The surface this binder covers is a largely hydrophobic stretch of strand and loop at the target's C-terminal end, flanked by an aromatic N-terminal segment and a helix bearing arginines. The target is a precorrin-2 dehydrogenase/sirohydrochlorin ferrochelatase family protein from an unclassified Thiomicrorhabdus, or possibly one domain of it.

Target sequence: MGYLPIWINIKNEHCLVVGGGSIAARRADQFIKAGAIVTVIAPELKSEMKHHLANGDIVWDVDTFSADTMAHLPHPKYVISAIEDDSITQAVFRYCKHHNIPINVAGQAEICDFMLPAIIDL

Starting minibinder, 76 residues: MKSKTFEHERDGRRVRIIIFAEDDGGKFRFYVFVIVDGPNEPHPIDDDEERDEILEEVKDRLQDFIDEYIEEERRR

All structures here, and all effects on binding, are computed rather than measured. Each candidate changes the incumbent, the best binder so far.

## Arg29

What does tryptophan do in place of Arg29, on the binder's third strand? It is predicted to impair binding. The ring still meets target Ile119 but cannot replace arginine's salt bridge to target Asp121, a likely cost. Binder Phe28 also loses its backbone hydrogen bond to target Leu122.

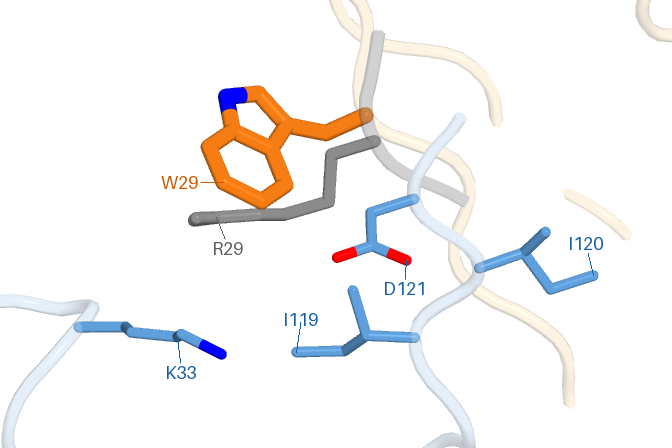
Tryptophan (orange) in place of Arg29 (gray), with target Lys33, Ile119 and Asp121 (blue). These views use one predicted model apiece and draw its polar contacts as dashes; the discussion ignores those that don't recur across predictions.

## Glu41

Does aspartate in place of Glu41, in a loop, matter? Predicted binding is essentially unchanged, so the incumbent stays. Glutamate only grazes target Met1, and the shorter acid has no lasting contact.

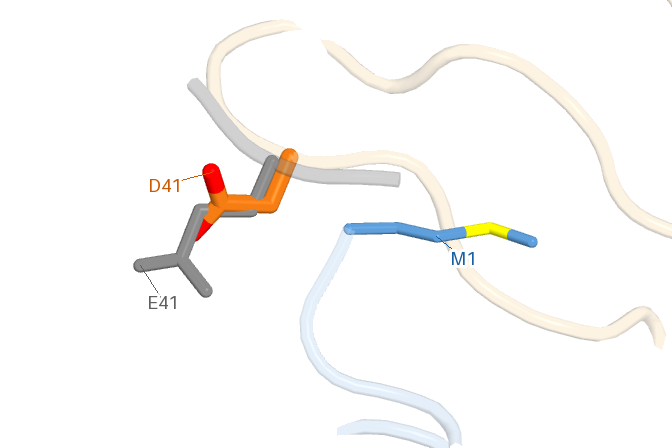
Aspartate in place of Glu41, with target Met1.

## Arg29, Glu41 and Pro42

How about isoleucine in place of Arg29, serine in place of Glu41 and isoleucine in place of Pro42? Together they are predicted to impair binding. Both loop positions remain marginal, while Ile29 merely brushes the target strand. The missing bridge to target Asp121 is again a plausible cause.

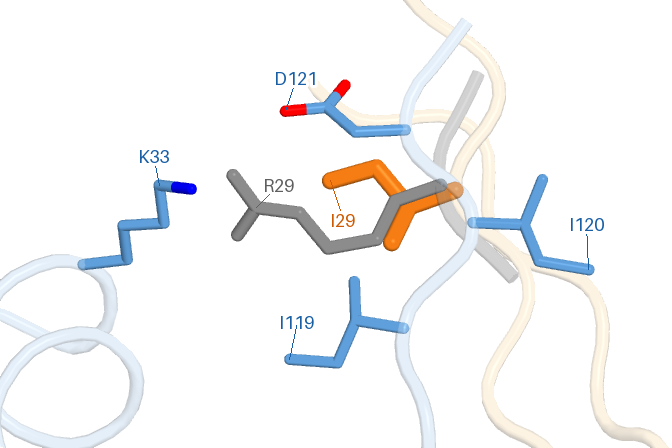
Isoleucine in place of Arg29, with target Ile119, Ile120 and Asp121.

## Tyr31

What follows from tryptophan in place of Tyr31, on the third strand? The change is predicted to impair binding. Tyrosine nestles against target Trp7, Pro117 and Ile119. Tryptophan cannot be placed reliably, so poor fit of the larger ring is only a guess.

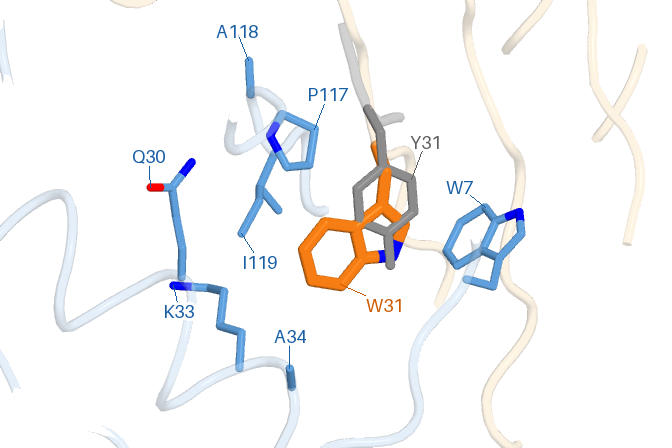
Tryptophan in place of Tyr31, with target Trp7, Pro117 and Ile119.

## Ile18, Phe20 and Gly38

What if the second strand takes glutamate in place of Ile18 and tyrosine in place of Phe20, and a loop takes aspartate in place of Gly38? This candidate is predicted to improve binding and becomes the incumbent. Tyr20 keeps phenylalanine's contact with target Trp7, the other changed residues have no steady partner, and binder Asp46 trades target Ala109 for Met115. None of this clearly explains the gain.

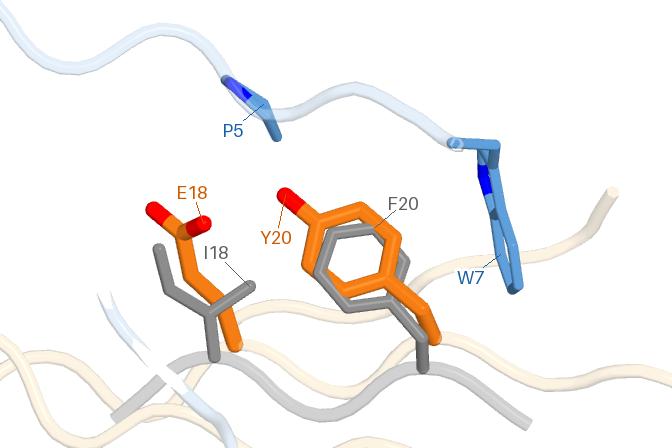
Tyrosine in place of Phe20 and glutamate in place of Ile18, with target Pro5 and Trp7.

## Glu22, Asp48 and Arg51

How does isoleucine in place of Glu22, on the second strand, fare with tyrosine in place of Asp48 and histidine in place of Arg51, on the helix? The combination is predicted to impair binding. Position 22 still touches target Trp7. Tyr48 reaches target Ile23 and hydrogen-bonds to target Arg26, but the salt bridge to target Arg27 disappears, and His51 scarcely reaches target Ala118. These losses may outweigh the new contacts.

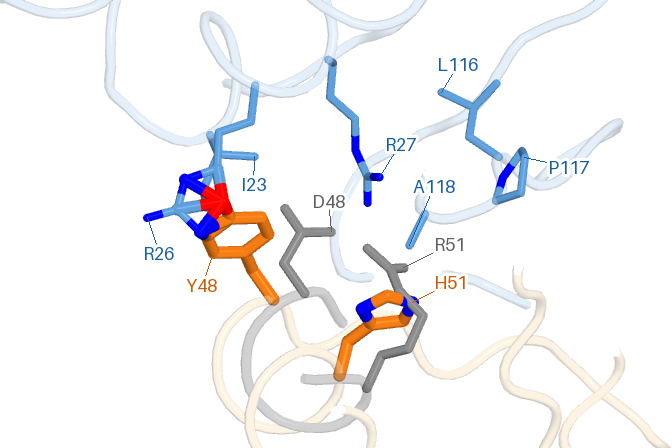
Tyrosine in place of Asp48 and histidine in place of Arg51, with target Ile23, Arg26, Arg27 and Ala118.

## Val15, Lys27 and Pro44

And leucine in place of Val15 and arginine in place of Lys27, on the strands, with valine in place of Pro44, in a loop? They are predicted to improve binding and all carry forward. Neither strand residue holds a target contact, and valine, like proline, lies against target Tyr3 and Met115. Elsewhere, binder Val32 now meets target Ile120, and binder Arg51 hydrogen-bonds to the backbone of target Leu116. That may offset the lost salt bridge between binder Asp46 and target Arg27.

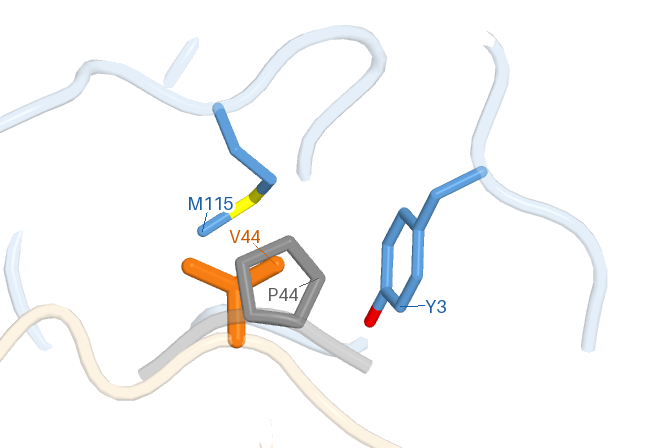
Valine in place of Pro44, with target Tyr3 and Met115.

## Tyr20, Val44 and Arg51

What comes of valine in place of Tyr20, leucine in place of Val44 and glutamine in place of Arg51? They are predicted to impair binding greatly. Val20 retains target Trp7, but Leu44 loses target Tyr3, and Gln51 keeps target Ala118 without the hydrogen bond to target Leu116. Binder Phe33 also parts from that leucine, so the damage may be shared.

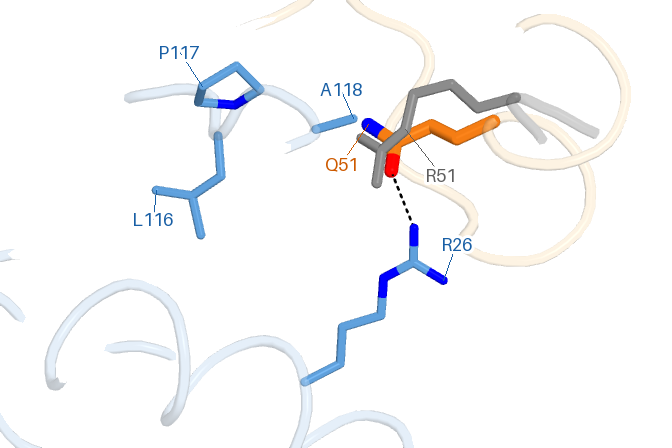
Glutamine in place of Arg51, with target Arg26, Leu116 and Ala118.

## Tyr31 again

What about glutamine in place of Tyr31? This change alone is predicted to impair binding severely. Glutamine reaches target Trp7 and Pro117 but misses Ile119, and binder Arg51 loses its hydrogen bond to target Leu116. A flexible amide probably covers this hydrophobic patch less well than tyrosine's ring.

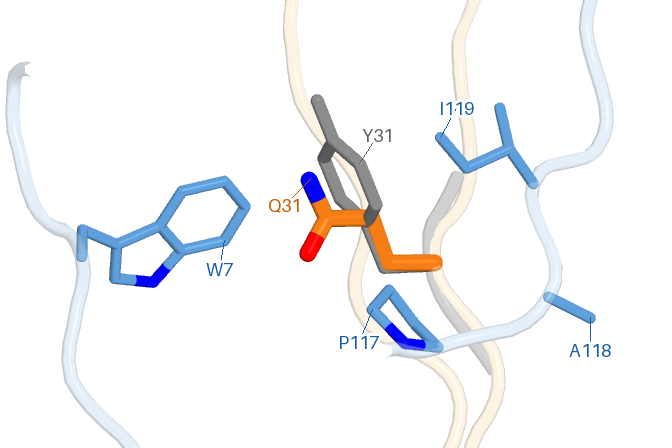
Glutamine in place of Tyr31, with target Trp7, Pro117 and Ile119.

## Phe28, Phe30 and Arg51

What happens with leucine in place of Phe28 and tryptophan in place of Phe30, on the third strand, plus lysine in place of Arg51? The set is predicted to impair binding. Their hydrogen bonds to the target backbone survive, and Trp30 rests against target Ile120 and Leu122. However, position 28 loses side-chain contact with target Leu122, Lys51 leaves target Ala118, and binder Val32 and Ile66 leave target Ile120, perhaps displaced by tryptophan.

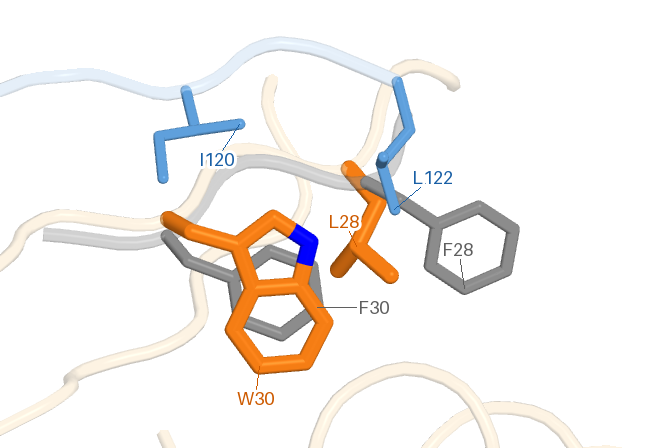
Tryptophan in place of Phe30 and leucine in place of Phe28, with target Ile120 and Leu122.

## Pro42

Does aspartate in place of Pro42, in the loop, make a difference? It is predicted to improve binding, giving a new incumbent. Proline sits against target Met1, whereas aspartate only skims target Met1 and Tyr3. The contacts leave this gain unexplained.

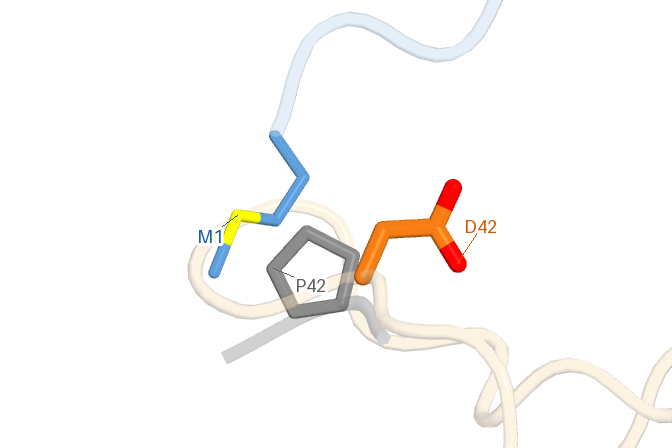
Aspartate in place of Pro42, with target Met1.

## Phe28, Asp48 and Leu62

What should we expect from methionine in place of Phe28, glutamine in place of Asp48 and glutamate in place of Leu62, further along the helix? They are predicted to impair binding sharply. Met28 preserves the contacts with target Leu122. Gln48 hydrogen-bonds to target Arg26 but forfeits the bridge to target Arg27, while Glu62 moves against target Ile120 as binder Ile66 withdraws. Both the lost ion pair and a charge beside a hydrophobic residue could hurt.

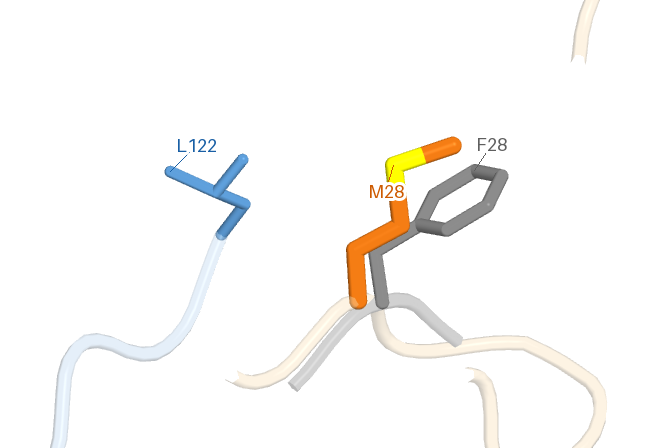
Methionine in place of Phe28, with target Leu122.

## Val32, Asn40 and Val58

How do isoleucine in place of Val32, glycine in place of Asn40 and alanine in place of Val58 fare, in strand, loop and helix respectively? They are predicted to impair binding. Ile32 keeps valine's backbone bond to target Ala118 and its contact with target Ile120, and the others have no steady partner before or after. The cost may lie nearby, where binder Phe28 and Ile66 lose side-chain contact with target Leu122 and Ile120, respectively.

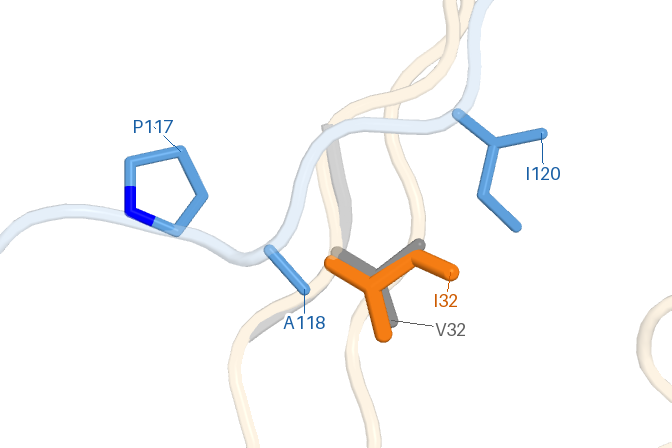
Isoleucine in place of Val32, with target Pro117, Ala118 and Ile120.

## Asp23

What does glutamate do in place of Asp23, on the second strand? It is predicted to impair binding. Neither acid steadily touches the target, suggesting an indirect effect: binder Phe28 and Ile66 lose those same hydrophobic contacts, and binder Arg51 nears the like charge of target Arg27.

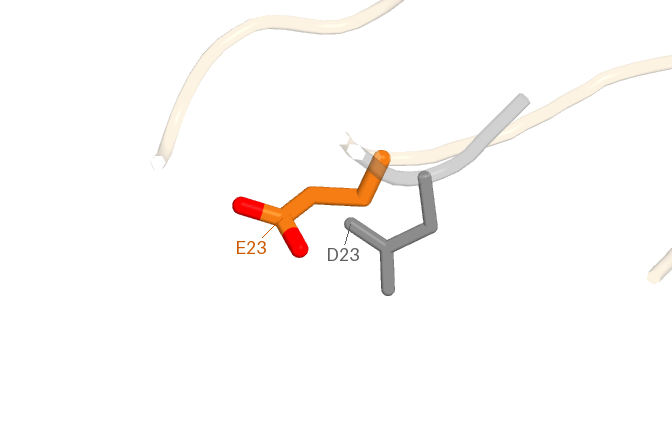
Glutamate in place of Asp23, with no target residue close enough to show.

## His43

Will tyrosine in place of His43, in the loop, shift anything? Predicted binding stays about level, and the incumbent remains. Histidine lightly brushes target Met1 and Tyr3, and tyrosine only the latter, so little seems at stake.

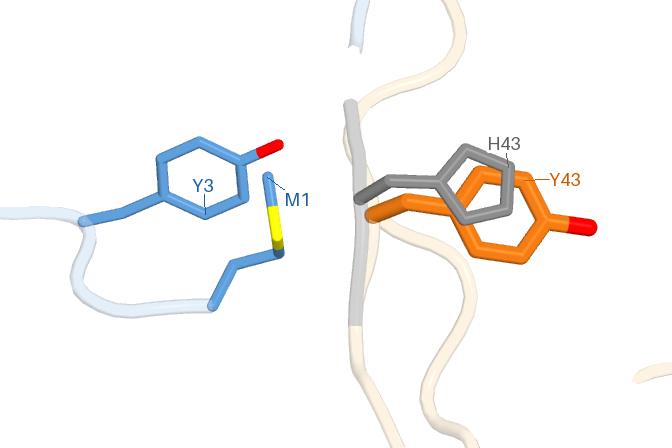
Tyrosine in place of His43, with target Met1 and Tyr3.

## Tyr20

And tryptophan in place of Tyr20? The larger ring is predicted to impair binding. Either residue leans on target Pro5, tyrosine's partner in this incumbent, so local contacts offer no explanation. Binder Arg51 does approach target Arg27, which may add repulsion.

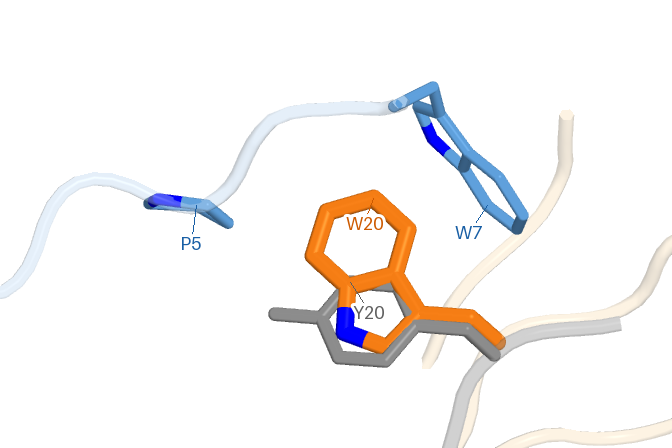
Tryptophan in place of Tyr20, with target Pro5 and Trp7.

## What the target wants

The overall best design carries Leu15, Glu18, Tyr20, Arg27, Asp38, Asp42 and Val44. It is predicted to bind far better than the starting design, and its interface is modelled with confidence.

Its sequence: MKSKTFEHERDGRRLRIEIYAEDDGGRFRFYVFVIVDDPNEDHVIDDDEERDEILEEVKDRLQDFIDEYIEEERRR

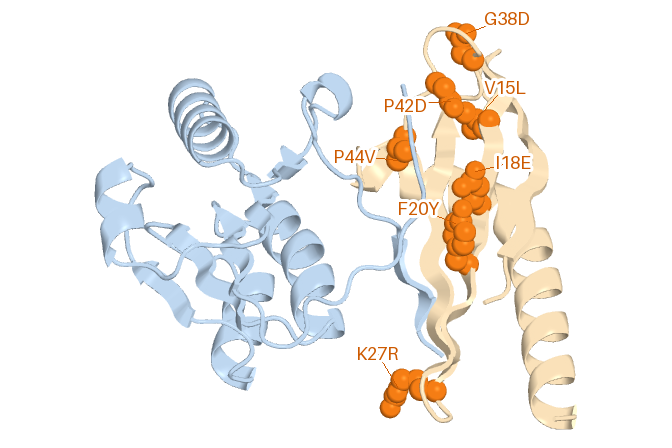
The final complex, with the target pale blue, the binder pale orange and side chains that differ from the start as orange spheres.

The predictions favor a binder strand whose backbone, at Phe28, Phe30 and Val32, pairs with target Leu122, Ile120 and Ala118. Along it, single changes support arginine at 29, opposite target Asp121, and tyrosine at 31, against target Trp7, Pro117 and Ile119. Hydrophobic side chains complete the cover: binder Phe28 and Phe30 on target Leu122, binder Val32 and Ile66 on target Ile120, binder Phe33 on target Met115 through Pro117, and binder Val44 on target Tyr3 and Met115. Binder aspartates at 46, 48 and 52 answer target Arg26 and Arg27, though no candidate isolates their contribution.

The predictions argue against tryptophan at binder positions 20, 29 or 31, and especially glutamine at 31. Less certainly, because the changes come in groups, they disfavor neutralizing binder Asp48, replacing binder Arg51 despite its positive neighbors, or putting a charge against target Ile120. Peripheral positions deserve testing too, since aspartate is favored at both 23 and 42 of the binder with little or no target contact.